The target was an rRNA methyltransferase from Acidobacteriota, possibly a single domain of it.

Target sequence: MLPVHVVLHQVRSLYNVGSFFRTADGAGVAQVVLSGITARPPRKEIAKTALGAEDSVPWVGVDDLPAWMDTFAGSGGQLAAIETTPAAIDLYDWTPTWPVAVLFGHEVEGLPGDLLARCHVHVRVPMLGTKGSLNVATAGGVVLYELLRKHRHR

Starting minibinder: SEEEEERKLEFVVNIIVFAFKIFQKMGYPPEQLKNAKKILLQQLKGYDPERAIRILERKLETADPESAEAIRQVIAAIRERMAQ

Modelled complex:
Amino acid sequence: MLPVHVVLHQVRSLYNVGSFFRTADGAGVAQVVLSGITARPPRKEIAKTALGAEDSVPWVGVDDLPAWMDTFAGSGGQLAAIETTPAAIDLYDWTPTWPVAVLFGHEVEGLPGDLLARCHVHVRVPMLGTKGSLNVATAGGVVLYELLRKHRHR
Amino acid sequence: SEEEEERKLEFVVNIIVFAFKIFQKMGYPPEQLKNAKKILLQQLKGYDPERAIRILERKLETADPESAEAIRQVIAAIRERMAQ
């Protein structure tokens, strides 16, 4: 089991949510946190891509994400925003502290600035081609499995 | 080795305790919380529950008040599962 908490804030696509559950199950993630408009199980669209992972990964819905973030950080957890801000460091250069929460935002808008300001670190998935970002669930796969690799080698 | 398995179990127990510390501070709907705790405790499947309790009891001896409450809740939840 991996001491990683995945936060999905304002993720619109139920298929992306289900994909996150499947990846979280595979990486052994400790918890998925579903915030804002992000749909919560049970939903058939989530089940279509999660393939039962919504029943094997612990999850909670959160109405007050700032309060959750303050509680997580106050309990000794690191808050990492997955974003492409100017302050973001390269995923492969990042040495997380454990436990860590990784925050993913809206497919188009990303994470709002007030939540970004609450995070200890901003982390980007490096992009070497013509596109500036990945699909959020694809980025989730890259980040979670890199965290699995980092934790194994800590 | 037996020592490696003990370290793996202790690691899983630490993750569960940390999650329970967050649960006790946040106001979740009761059924959501019950389900999250249930799934989280399933990570102990394949381990001896009495060994998990002994690790938790040892940790309780030096725990701060918040950690102590979370540890007691984890012990109670493990014992509940054993009674089923």

All structures and binding outcomes were computed, not measured, with each outcome judged from a predicted interface.

In Gln32Ser + Ile39Val, both mutations fell in binder helix 2. Gln32 had contacted target Trp59 and Val60 and hydrogen-bonded to the Gly61 backbone, while Ile39 had covered target Asp55 through Pro58. The variant was predicted to bind less strongly. Ser32 made no lasting contact, Val39 lost Asp55, and binder Tyr28 lost its hydrogen bond to target Trp68. The shorter side chains probably lacked the necessary reach.

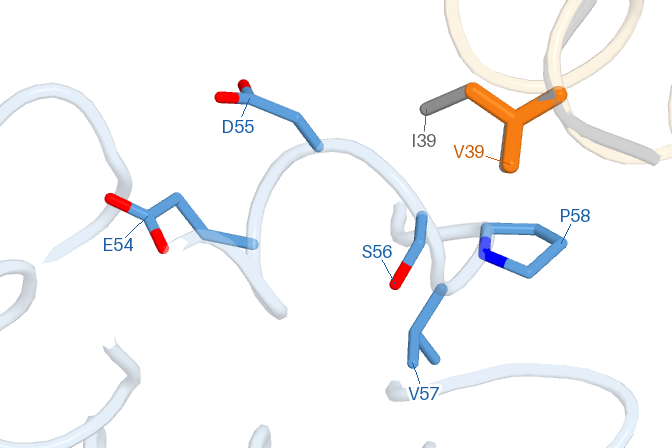
Ile39Val beside target Glu54 through Pro58, with the old side chain gray, the new one orange and target residues blue. Only one of the repeated predictions is pictured each time, with dashes for its possible hydrogen bonds; the discussion ignores those that don't recur across predictions.

Phe11Ala + Ala19Met altered helix 1, where Phe11 had rested on target Pro3 and His151 and Ala19 had made no consistent contact. Modelled binding was far looser than for the parent sequence. Ala11 lost touch with the target, while Met19 reached target His5, Ala30 and Gln31. Either the vacated space or crowding by methionine could have been responsible.

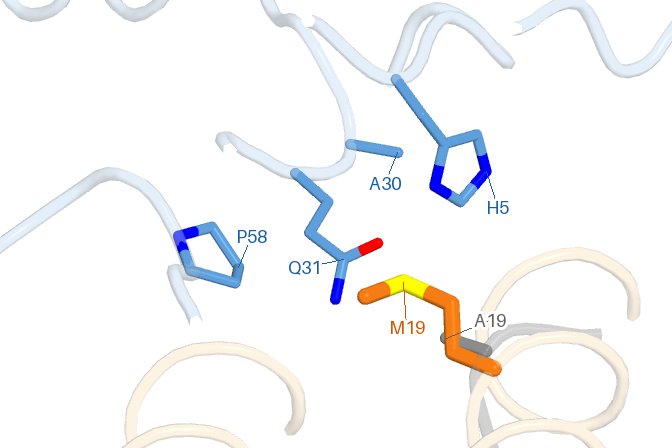
Ala19Met with target His5, Ala30, Gln31 and Pro58.

Phe18Val + Leu40Ile changed a helix 1 ring that lay against target His5, Phe72, Ser75 and Pro99, and a helix 2 leucine that met target Met1 and Pro58. The mutations sharply reduced predicted affinity. No reliable binding mode emerged. Valine may have underfilled the ring's site, or isoleucine, branched near the backbone, may have fitted poorly.

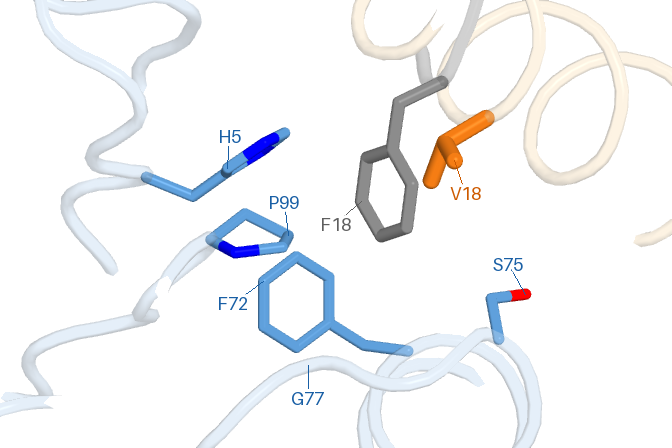
Phe18Val with target His5, Phe72, Ser75 and Pro99.

Met26Leu + Leu40Tyr replaced the loop methionine that touched target Ala67, Trp68 and Thr71, along with the leucine at target Met1 and Pro58. This variant was expected to bind much less strongly. Its placement was uncertain, but leucine's shorter reach and tyrosine's bulk were both plausible causes.

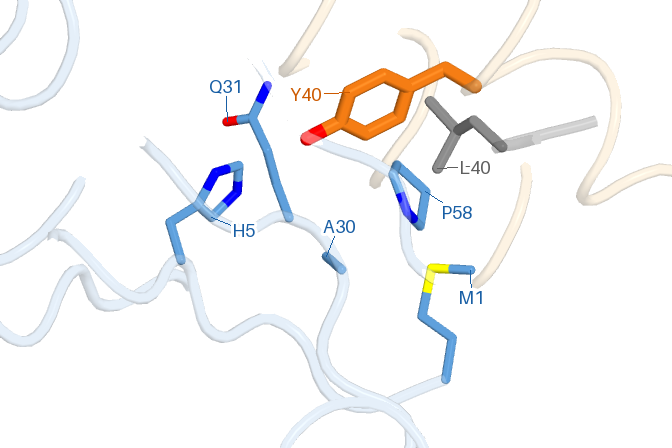
Leu40Tyr with target Met1, His5, Ala30, Gln31 and Pro58.

Leu40Ile + Gln42Glu again changed the contact with target Met1 and Pro58, plus a helix 2 glutamine that grazed target Asp55. Binding was expected to be far looser than the parent's. The complex could not be modelled with confidence. Glu42 may have repelled Asp55, although Ile40 was again a suspect.

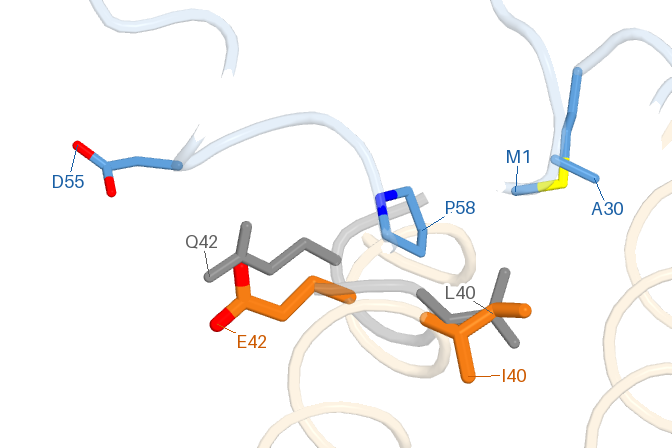
Leu40Ile + Gln42Glu with target Met1, Ala30, Asp55 and Pro58.

Phe18Tyr + Met26Gln added polarity at two nonpolar contacts, one around target Phe72 and Pro99, the other around target Trp68. The pair greatly lowered computed affinity. No dependable arrangement was found, possibly because burying a hydroxyl or amide without a hydrogen-bond partner is costly.

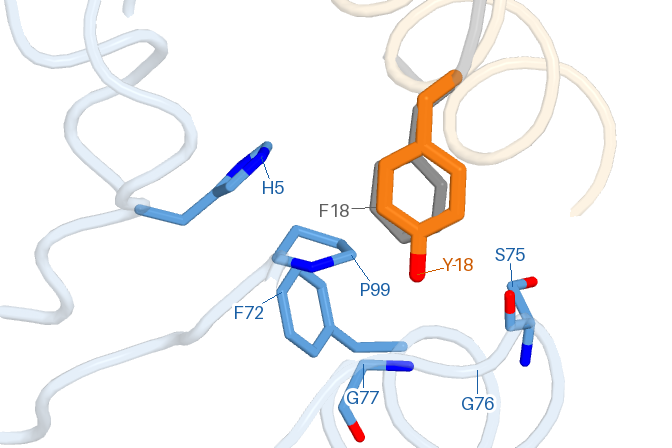
Phe18Tyr, overlaid on the parent's pose, with target His5, Phe72, Ser75 and Pro99.

Phe23Arg + Ala36Val involved two light contacts: Phe23 in helix 1 had brushed target Gln31 and Val60, and Ala36 in helix 2 had skimmed target Pro58 through Val60. The variant was predicted to bind much more weakly. Its position on the target was unresolved. Charge or added bulk may have been unwelcome beside this largely nonpolar stretch.

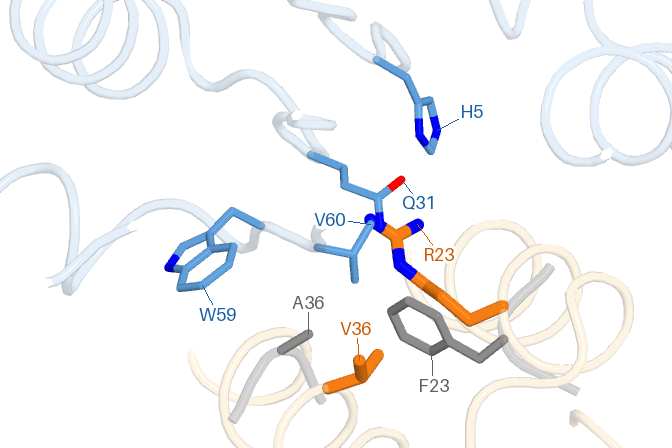
Phe23Arg + Ala36Val, overlaid on the parent's pose, with target His5, Gln31, Trp59 and Val60.

Phe11Thr + Phe18Ser removed the helix 1 rings facing target Pro3 and His151 and the site around target Phe72. Predicted binding was far looser than for the parent sequence. The model gave no trustworthy complex, consistent with a small polar residue being unable to replace Phe18, although Thr11 may have contributed.

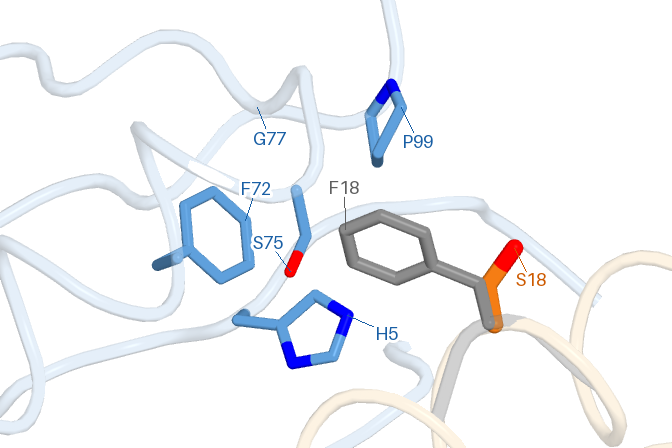
Phe18Ser, overlaid on the parent's pose, with target His5, Phe72, Ser75 and Pro99.

Ile22Met + Gln43Leu changed a helix 1 contact with target Thr71 and Phe72 and a helix 2 contact with target Met1. These mutations cut predicted affinity substantially. Both new residues kept those partners and Met22 added target Trp68, but binder Tyr28 lost its hydrogen bond to that tryptophan. Met22 may have disturbed the bond, though the contacts hardly explained so large a drop.

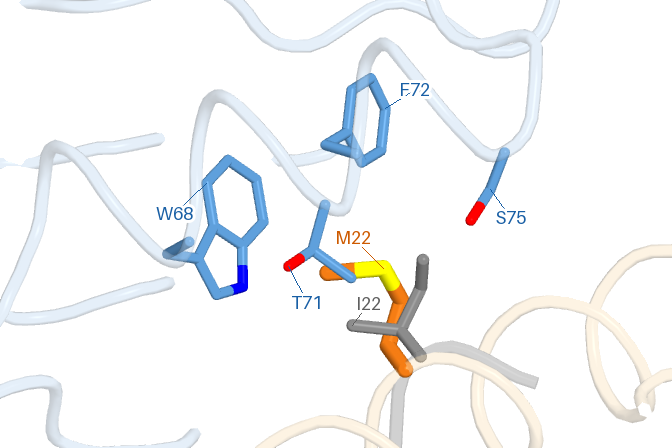
Ile22Met with target Trp68, Thr71, Phe72 and Ser75.

Gln32Lys + Gln43Glu introduced charges where the glutamines had met target Trp59 through Gly61 and target Met1, respectively. The variant was computed to bind far less strongly. No convincing binding mode remained. Lysine may have been unable to reproduce the amide's hydrogen bond to the target backbone.

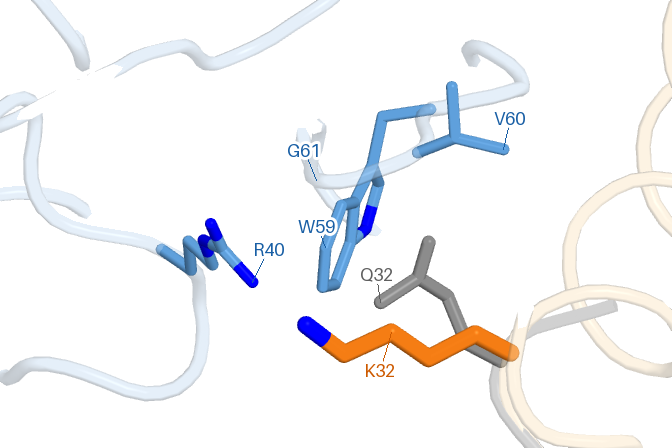
Gln32Lys, overlaid on the parent's pose, with target Arg40, Trp59, Val60 and Gly61.

Ile15Thr + Phe18Asn altered successive turns of helix 1, which had contacted target Met1 and Pro3 and the site around target Phe72. Modelled binding was much looser than the parent's. The binder could not be placed reliably, presumably because the smaller polar residues buried too little nonpolar surface.

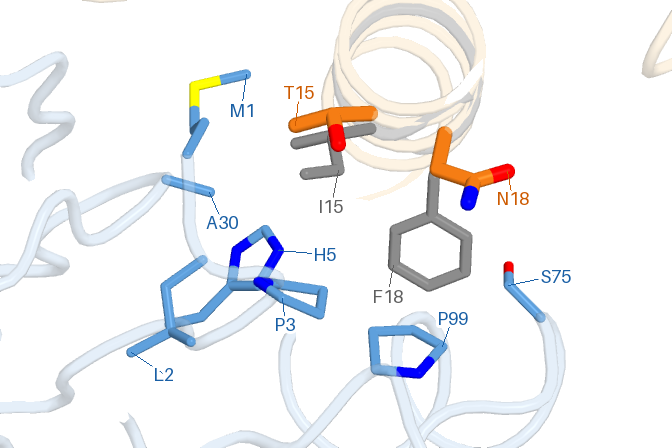
Ile15Thr + Phe18Asn, overlaid on the parent's pose, with target Met1, Pro3, His5, Ser75 and Pro99.

Phe23Gly + Ala36Ile revisited the two positions that lightly touched the target around Val60. The mutations reduced expected affinity. Gly23 made no persistent contact and Ile36 settled against target Trp59 and Val60, while binder Gln32 lost Trp59 and binder Ile39 lost target Asp55. The larger residue may have displaced its neighbours, and glycine may have destabilized helix 1.

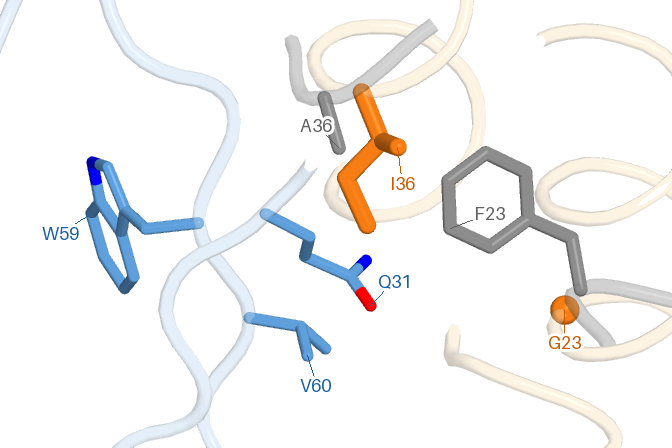
Phe23Gly + Ala36Ile with target Gln31, Trp59 and Val60.

Ile15Val + Gln32Asn shortened the side chains facing target Met1 and Pro3 and target Trp59 through Gly61. The variant was predicted to bind far less strongly. Val15 exchanged Pro3 for target Ala30, Asn32 had no stable partner, and binder Tyr28 again lost its hydrogen bond. As with serine, this suggested that position 32 needed glutamine's length.

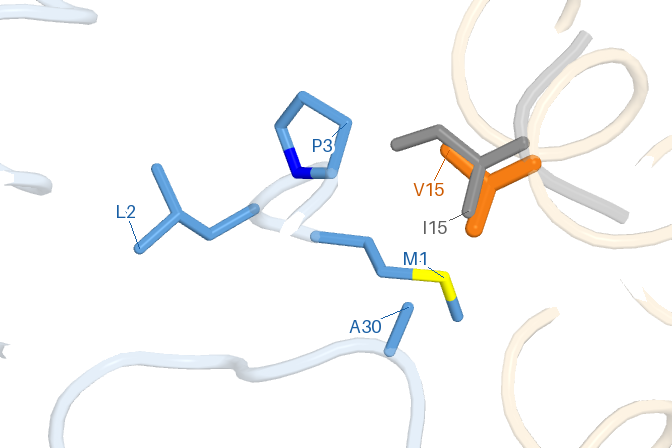
Ile15Val with target Met1, Leu2, Pro3 and Ala30.

Met26Phe + Leu40Ile changed the residues lying against target Ala67, Trp68 and Thr71 and target Met1 and Pro58. Binding was expected to be much looser than for the parent sequence. No well-defined complex was obtained. A rigid ring may have fitted worse than flexible methionine, but Ile40 again confounded the comparison.

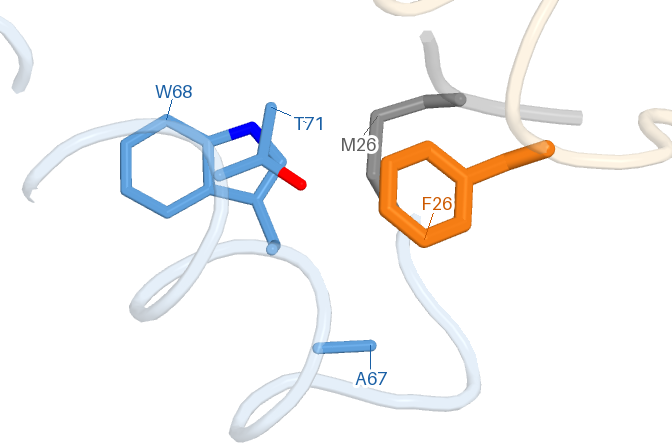
Met26Phe with target Ala67, Trp68 and Thr71.

Phe11Glu + Leu40Met replaced the ring at target Pro3 and His151 and the leucine at target Met1 and Pro58. The mutations enhanced predicted affinity, and this variant became the parent sequence. Glu11 formed a salt bridge with target Arg154, Met40 retained only Pro58, and binder Phe18 lost target His5. The charge pair probably outweighed the lost packing, although neither mutation was tested alone.

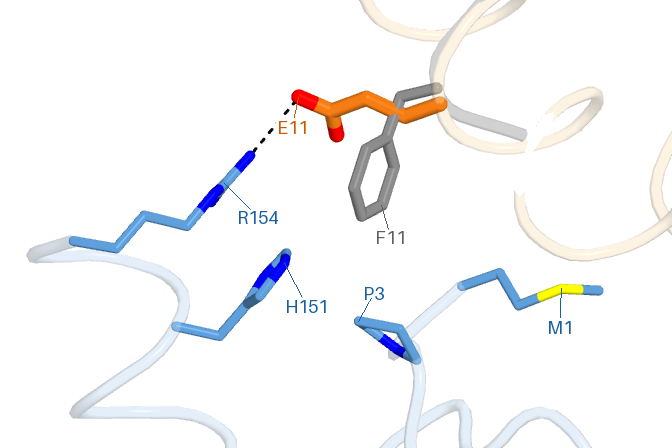
Phe11Glu with target Met1, Pro3, His151 and Arg154.

Lys21Arg + Gly27Asn changed a helix 1 residue and a loop residue, neither of which had consistently touched the target. The variant was predicted to bind more strongly and was carried forward as the parent. Arg21 only grazed target Ser75 and Asn27 made no lasting contact with the target, so the contacts did not explain the gain.

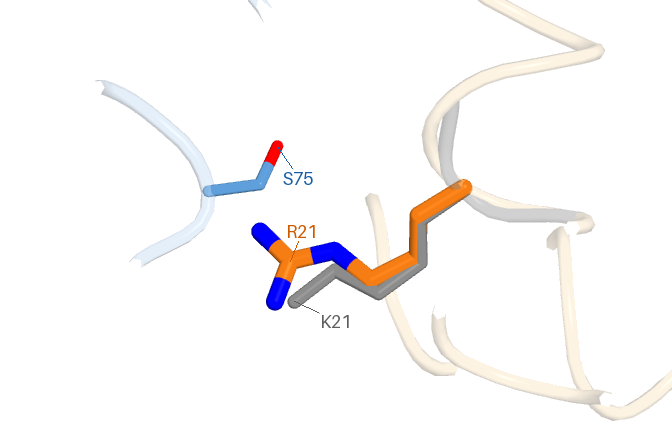
Lys21Arg with target Ser75.

Glu11Leu + Gln43Leu replaced the salt-bridge partner of target Arg154 and the glutamine beside target Met1. Computed binding was far looser than the parent's. Both leucines touched Met1, and Leu43 also reached target Pro58, but the salt bridge and the hydrogen bond from binder Tyr28 disappeared. The added nonpolar contacts apparently could not compensate.

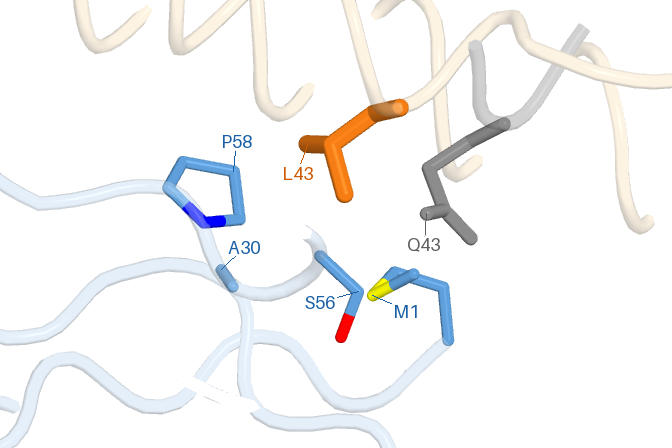
Gln43Leu with target Met1, Ala30, Ser56 and Pro58.

The best design carried Phe11Glu + Lys21Arg + Gly27Asn + Leu40Met. It had a confidently modelled interface and was predicted to bind far more strongly than the starting minibinder.

Final sequence: SEEEEERKLEEVVNIIVFAFRIFQKMNYPPEQLKNAKKIMLQQLKGYDPERAIRILERKLETADPESAEAIRQVIAAIRERMAQ

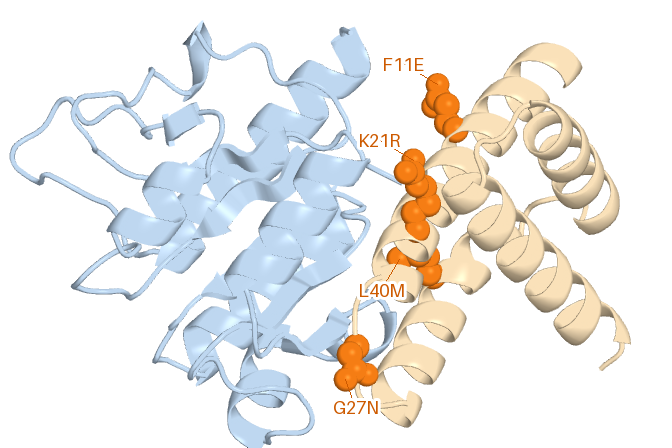
The final complex, with the target pale blue, the binder pale orange and side chains that differ from the start as orange spheres.

Overall, the predictions favored a closely fitted nonpolar face with a few specific polar contacts, although paired mutations left individual contributions uncertain. In binder helix 1 and the following loop, they favored Ile15 against target Met1 and Pro3, aromatic Phe18 against target Phe72 and Pro99, and Ile22 and flexible Met26 against target Trp68 and Thr71. In helix 2, they favored Ile39 along target Asp55 through Pro58, and methionine or leucine at position 40 against Pro58.

The preferred polar contacts were acidic Glu11 with target Arg154, the full-length amide of Gln32 with the target Gly61 backbone, and Tyr28 with target Trp68, a hydrogen bond lost in several variants predicted to be weaker. The predictions argued against shrinking or adding polarity at binder positions 15 and 18, shortening Gln32, enlarging Ala36, replacing Phe23, Met26 or Gln43, and placing isoleucine or tyrosine at position 40.